Side-chain edits in a minibinder against a DUF4286 domain-containing protein

An exposed leucine, set in a helix among charged neighbours, was the most distinctive residue of the site on the target, a DUF4286 domain-containing protein from an Acidobacteriota bacterium. All structures and outcomes here came from computation, and none was measured in an assay.

Target sequence: MLVYEVTVCLQYADEEAFRGFMTEAHIPDIVATGCFDQVSFQRLGEKHFRTQYQALHQEDLDRYLTQHAPQFREDFLKHFPGETEVERQVWTIEQSWS

Starting binder sequence: NNSSYRRRNGEYTIEQLIRMIMSLIRNIMRRAEKRQQEQDPERRRQSLATDADDIELLMAFMIELRELLQQ

Predicted starting complex, target first:
Amino acid sequence: MLVYEVTVCLQYADEEAFRGFMTEAHIPDIVATGCFDQVSFQRLGEKHFRTQYQALHQEDLDRYLTQHAPQFREDFLKHFPGETEVERQVWTIEQSWS
Amino acid sequence: NNSSYRRRNGEYTIEQLIRMIMSLIRNIMRRAEKRQQEQDPERRRQSLATDADDIELLMAFMIELRELLQQ
């Protein structure tokens, strides 16, 4: 089980416009790819956001990264050119408790 | 792997392409600065993989920009 994590720091972008785009269009469209079984969108103070996309298997993440991610990265950049700092990480889930 | 990547046709203006290219460059440079202090090999590999993603898109936009400038 893996987590694909994207962290976004806003520089000049409108925070409300960003939140609206992410929650109403971008993240729902990514969820619709069927590559992830859980997704969370989180905030750390002002203008600092994180989305974590959980994939059950490496194959699901690989499918997202090869078939979908380039188009979503381009769409994001079109909406927020030069207005964000973006980091991406992949976490391996070692263990989960419930 | 870039073989599965598909882009929409070139509906961007020269200004939009330049803005997107500059954004990718800034993020690559910032990430490289942070990486200078990163000692964990796995974090370094993932940082470089993120650069590779950005470079792929940057190269595609540069090709599109060149084509527009030649019209």

On the target, that leucine, Leu77, shared its helix with Arg73, Glu74 and Lys78. The site continued through a loop carrying Pro81 and Gly82 into a strand running from Thr84 to Val90. The 71-residue binder met it with two helices and an N-terminal loop. Every edit was made in the binder and compared with the current lead, initially the starting design.

Step 1. With tyrosine 12 to phenylalanine and serine 23 to leucine, predicted affinity fell sharply. No reliable complex emerged. Tyr12, in the binder's loop, had hydrogen-bonded to target Glu74, and Ser23, in the first helix, to the backbone of target Gly82. Each edit removed a hydroxyl, so either lost bond could have been responsible.

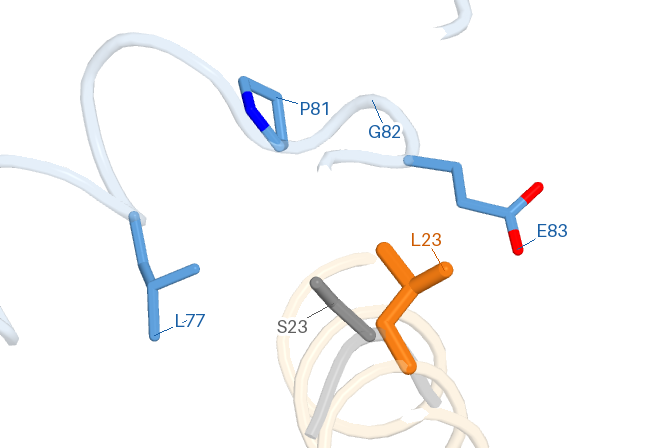
Serine 23 to leucine near target Leu77, Pro81 and Gly82, with the old side chain gray, the new one orange and target residues blue. The close-ups each come from a single predicted structure, whose polar contacts are dashed; the text counts only contacts that most of the models share.

Step 2. The edit phenylalanine 61 to leucine greatly benefited the modelled interaction. In the second helix, Phe61 had rested against target Glu74 and Leu77, whereas leucine only grazed Leu77. Binder Met20 gained contact with target Lys78 and binder Ser23 with target Pro81, while binder Leu57 left target Arg73. The smaller side chain may have let the first helix settle closer. This variant became the current lead.

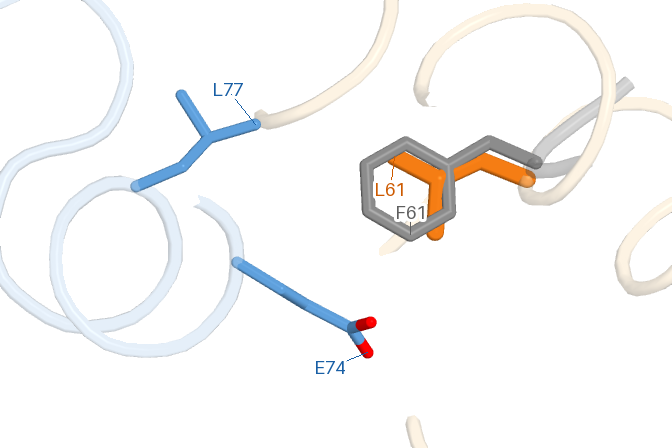
Phenylalanine 61 to leucine beside target Glu74 and Leu77.

Step 3. Following arginine 8 to lysine and arginine 19 to histidine, the binder was predicted to bind more weakly. Arg8, in the loop, had formed a salt bridge with target Glu74, which the shorter lysine scarcely reached, although binder Arg7 moved against that glutamate. His19 kept the contact with target Pro81, and binder Arg31 came near the like-charged target Arg88. The lost salt bridge was a plausible cause, but was not isolated.

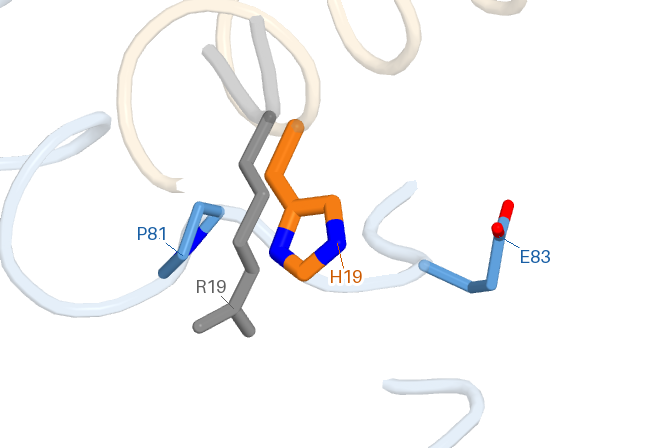
Arginine 19 to histidine near target Pro81 and Glu83.

Step 4. The variant with methionine 20 to tyrosine, leucine 24 to glutamine and leucine 61 to valine was expected to bind far more weakly than the current lead. Its placement on the target was uncertain. All three original residues had touched target Leu77, and Met20 had also met Lys78. A rigid ring, a polar amide and a shorter branch together probably spoiled the nonpolar cover over that leucine.

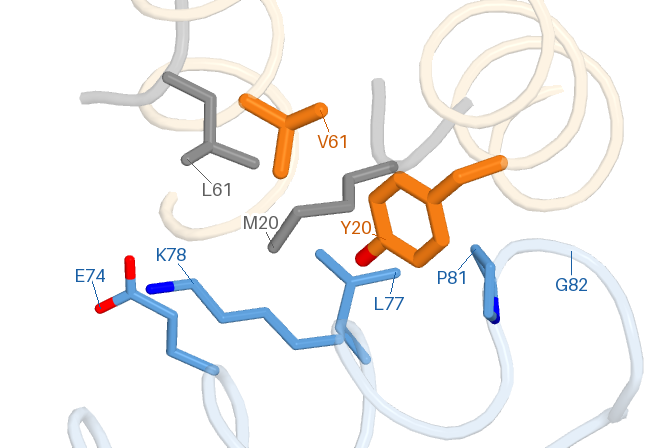
Methionine 20 to tyrosine and leucine 61 to valine around target Glu74, Leu77 and Lys78.

Step 5. The edit glutamate 64 to aspartate seemed not to matter for predicted binding. Neither residue made a persistent contact with the target from this second-helix position, and the charge was conserved. The current lead was retained.

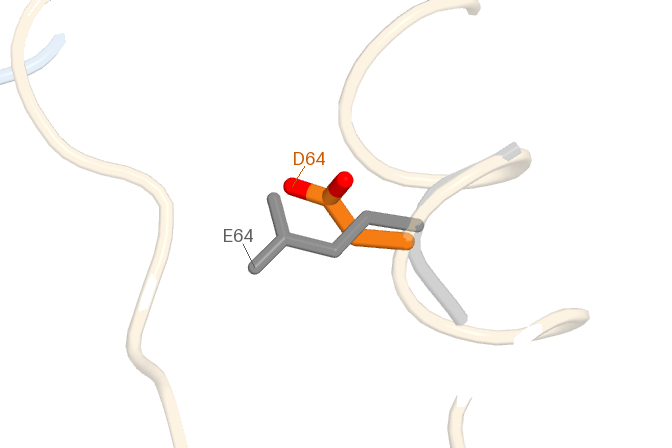
Glutamate 64 to aspartate, with no target residue near enough to draw.

Step 6. With arginine 30 to histidine, lysine 34 to glutamate and arginine 43 to glutamate, computed affinity decreased greatly. The model found no dependable binding arrangement. Arg30 and Lys34, in the first helix, had both formed salt bridges with target Glu85, while Arg43 had no regular partner. Removing positive charge and placing a carboxylate opposite the acidic strand probably turned attraction into repulsion.

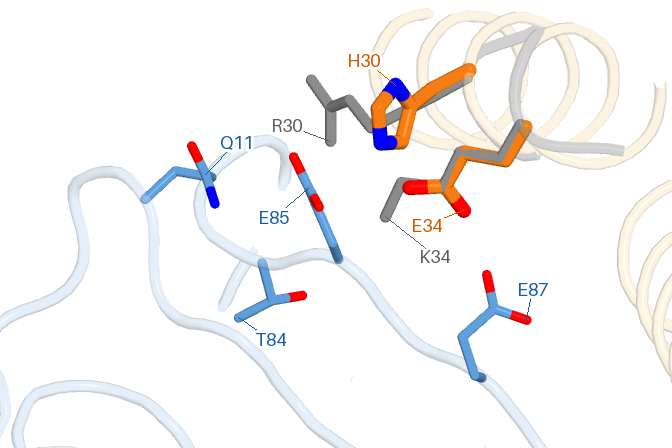
Arginine 30 to histidine and lysine 34 to glutamate near target Glu85 and Glu87, with the variant laid onto the earlier design's pose.

Step 7. Under arginine 6 to glutamate, glutamine 39 to glycine and leucine 68 to lysine, the modelled interaction suffered. The first two positions lay in loops and the third late in the second helix. None engaged the target consistently before or after, so the contacts did not explain the decline.

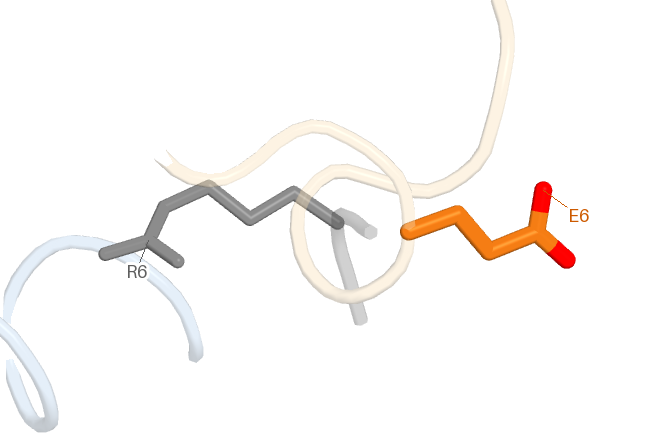
Arginine 6 to glutamate, with the old binder laid onto the new pose and no target residue near enough to draw.

Step 8. Following serine 23 to threonine and aspartate 53 to tyrosine, predicted binding was much weaker. The complex could not be modelled with confidence. Ser23 had fitted against target Pro81 while bonding to the Gly82 backbone, and threonine's extra methyl may have crowded that loop. Tyrosine also removed the charge with which Asp53, in the second helix, had paired with target Arg73.

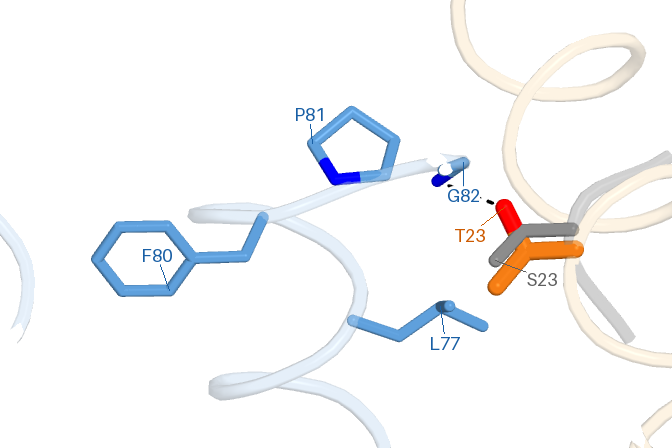
Serine 23 to threonine near target Leu77, Phe80, Pro81 and Gly82.

Step 9. The variant with arginine 6 to isoleucine, arginine 30 to valine and arginine 31 to phenylalanine was expected to bind far less tightly than the current lead. No trustworthy docking resulted. Arg6 had lacked a stable partner, but Arg30 had paired with target Glu85, and Arg31 had bonded to the target's Val86 backbone and lain against Glu87. Nonpolar side chains could supply neither charge nor hydrogen bonds, a likely mismatch with this strand.

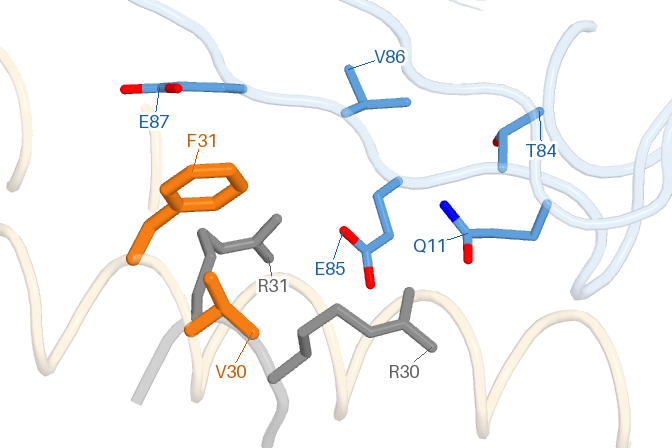
Arginine 30 to valine and arginine 31 to phenylalanine beside target Glu85, Val86 and Glu87.

Step 10. The edit leucine 68 to lysine, made alone, seemed to hurt predicted binding. Neither side chain held a contact with the target, so the effect was presumably indirect, perhaps through packing between the binder's own helices. This edit could also have accounted for the decline in step 7.

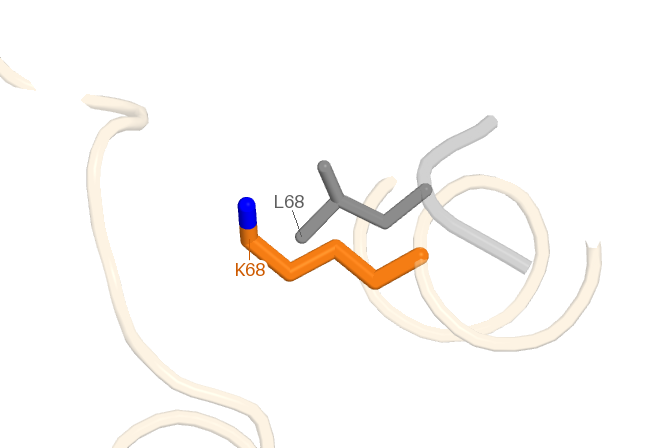
Leucine 68 to lysine, with no target residue within drawing range.

Step 11. With aspartate 53 to glutamine and leucine 57 to histidine, predicted affinity decreased. Gln53 still lay against target Arg73, but a neutral hydrogen bond replaced the salt bridge. His57 kept the contact with target Glu74 and added a hydrogen bond to it. The new bonds apparently did not make up for the lost charge pair, the lost nonpolar side chain, or both.

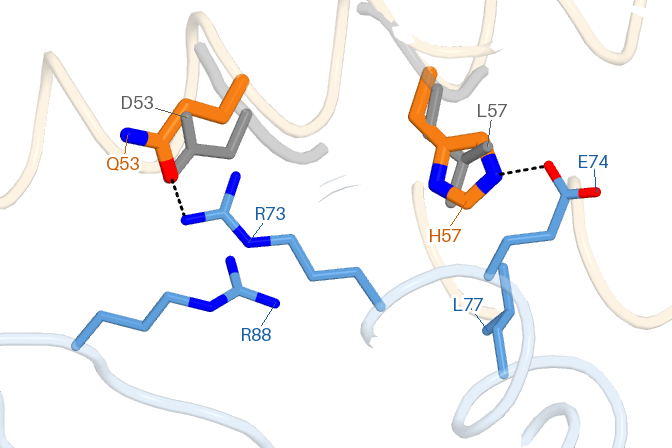
Aspartate 53 to glutamine and leucine 57 to histidine near target Arg73, Glu74 and Arg88.

Step 12. From glutamate 33 to arginine and leucine 58 to alanine, the modelled interaction benefited. Neither position, one in each helix, touched the target consistently, and binder Arg30 even lost its salt bridge with target Glu85, so the contacts did not account for the gain. Added positive charge near the acidic strand or altered helix packing may have contributed. Both edits entered the current lead.

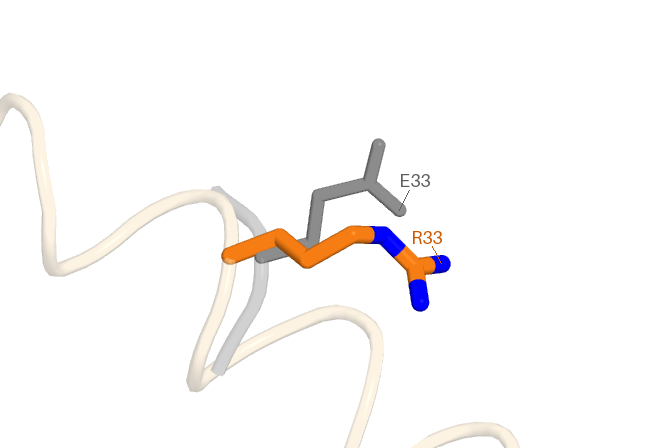
Glutamate 33 to arginine, with no target residue near enough to draw.

Step 13. Following arginine 19 to alanine and methionine 20 to glutamate, the binder was predicted to bind far more weakly. Its position on the target was no longer well defined. Arg19 had leaned on target Pro81, and Met20 on Leu77 and Lys78. Alanine probably fell short of the proline, and glutamate would have put a charge against the leucine, although the two effects were not separated.

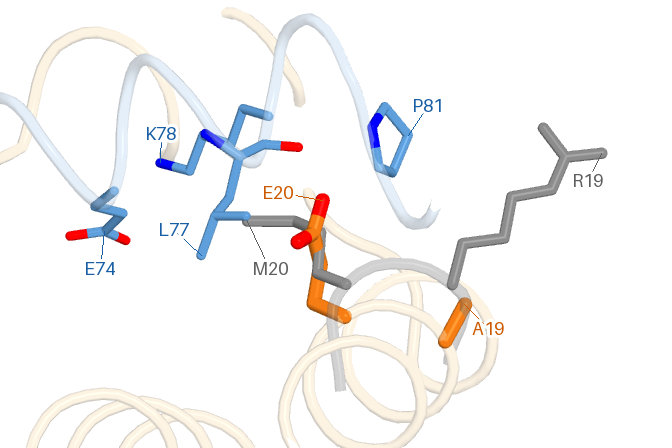
Arginine 19 to alanine and methionine 20 to glutamate near target Leu77, Lys78 and Pro81.

Step 14. The variant with glutamate 11 to leucine, aspartate 40 to asparagine and glutamate 64 to aspartate was expected to bind more strongly than the current lead. None of these positions had a lasting target contact to explain the gain. The edit at 64 had been neutral on an earlier lead, which hinted at the two loop edits, each of which removed a negative charge. All three were carried forward.

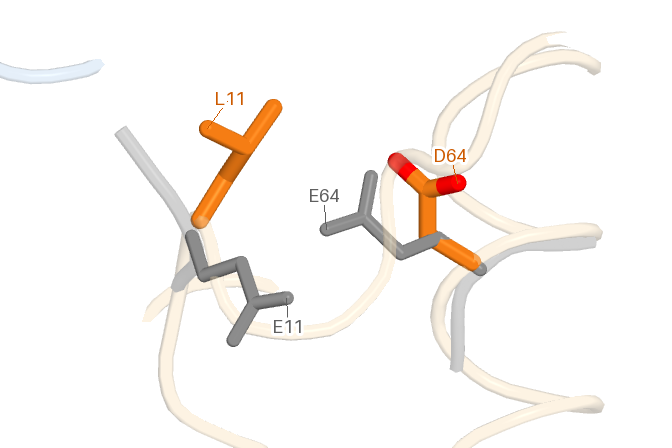
Glutamate 11 to leucine and glutamate 64 to aspartate, with no target residue within drawing range.

Step 15. The edit aspartate 54 to serine seemed to hurt predicted binding severely. Asp54, in the second helix, had formed a salt bridge with target Arg88, and with the short, neutral serine no convincing complex was obtained. Because this edit stood alone, it gave the clearest evidence that a particular charge pair supported the modelled interface.

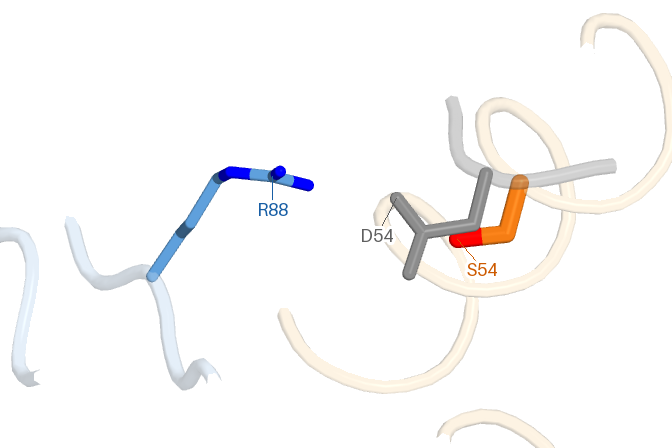
Aspartate 54 to serine opposite target Arg88, with the variant laid onto the earlier design's pose.

Step 16. With leucine 24 to tyrosine and arginine 30 to leucine, computed affinity dropped steeply. Tyr24 still touched target Leu77 and Leu30 still touched Glu85, but Arg30's hydrogen bond to the target's Val86 backbone and its salt bridge, by then with Glu87, were gone. Binder Met20, Ser23 and Lys34 gained contacts with target Glu74, Leu77 and Glu85, respectively, while binder Leu57 left Glu74. Both the lost polar bonds and a shift caused by the larger ring were plausible reasons.

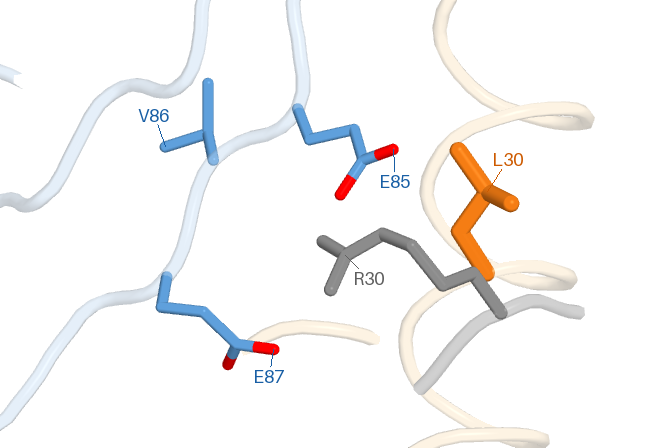
Arginine 30 to leucine beside target Glu85, Val86 and Glu87.

Step 17. Under arginine 8 to alanine, glutamine in place of arginine 31, and leucine 57 to tyrosine, the modelled interaction suffered badly. No credible bound structure remained. Arg8 had paired with target Glu74 and Leu57 had rested against it, while Arg31 had held the target's Val86 backbone and Glu87. Losing two positive charges near glutamates probably mattered, and tyrosine may have been too bulky beside the target helix.

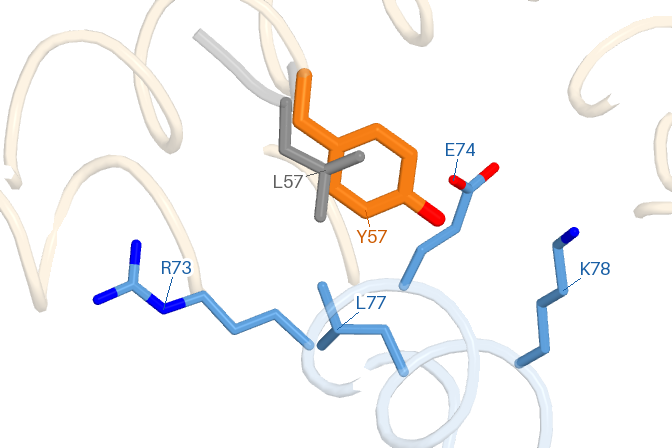
Leucine 57 to tyrosine near target Arg73, Glu74, Leu77 and Lys78.

Step 18. Following arginine 19 to glutamine, leucine 24 to phenylalanine and lysine 34 to arginine, predicted binding was far weaker. The binder could not be placed reliably. Arg19 had contacted target Pro81, Leu24 had covered Leu77, and Lys34 had paired with Glu87. Since arginine preserved the charge at 34, the ring at 24 or the shorter side chain at 19 seemed likelier causes, though neither was tested alone.

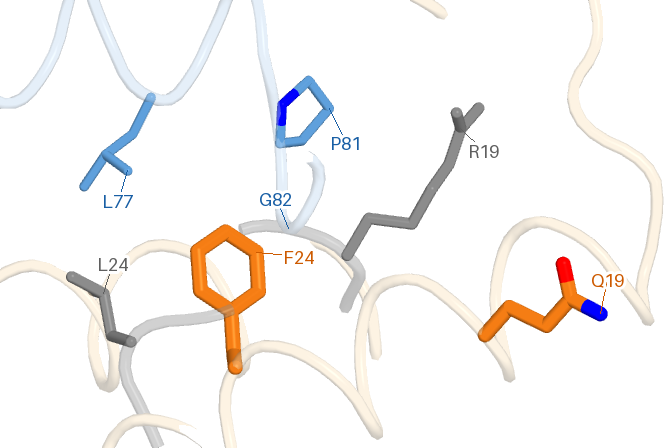
Arginine 19 to glutamine and leucine 24 to phenylalanine near target Leu77, Pro81 and Gly82.

The best design overall came from step 14 and combined the edits of steps 2, 12 and 14. It had a confidently modelled interface and was predicted to bind far more strongly than the starting design.

Final binder sequence: NNSSYRRRNGLYTIEQLIRMIMSLIRNIMRRARKRQQEQNPERRRQSLATDADDIELAMALMIDLRELLQQ

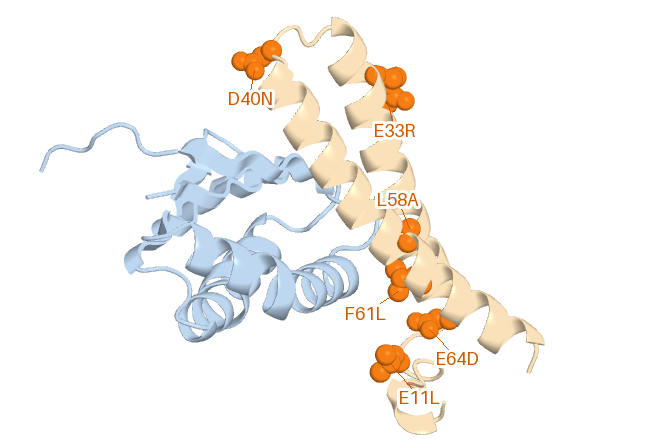
The whole final complex, with the target pale blue, the binder pale orange and side chains that differ from the start shown as orange spheres.

For this target, the predictions favored aliphatic side chains around Leu77, supplied by binder Met20 and Leu24, with leucine in preference to phenylalanine at 61. They favored opposite charges around that patch: binder Asp54 for target Arg88, Asp53 for Arg73, Arg8 for Glu74, and Arg30, Arg31 and Lys34 along the strand bearing Glu85 and Glu87. The best design also kept binder Tyr12 and Leu57 against target Glu74, and Arg19 and the small, hydrogen-bonding Ser23 at the Pro81–Gly82 loop. Binder Asn27, Gln46 and Thr50 bonded to the strand's backbone but were never edited.

Of these preferences, only those at 54 and 61 rested on single edits, and the rest were inferred from combinations. The predictions argued against rings or polar groups at 20 and 24, larger residues at 23, removal of the paired charges, and lysine at 68, even though that position lay outside the interface.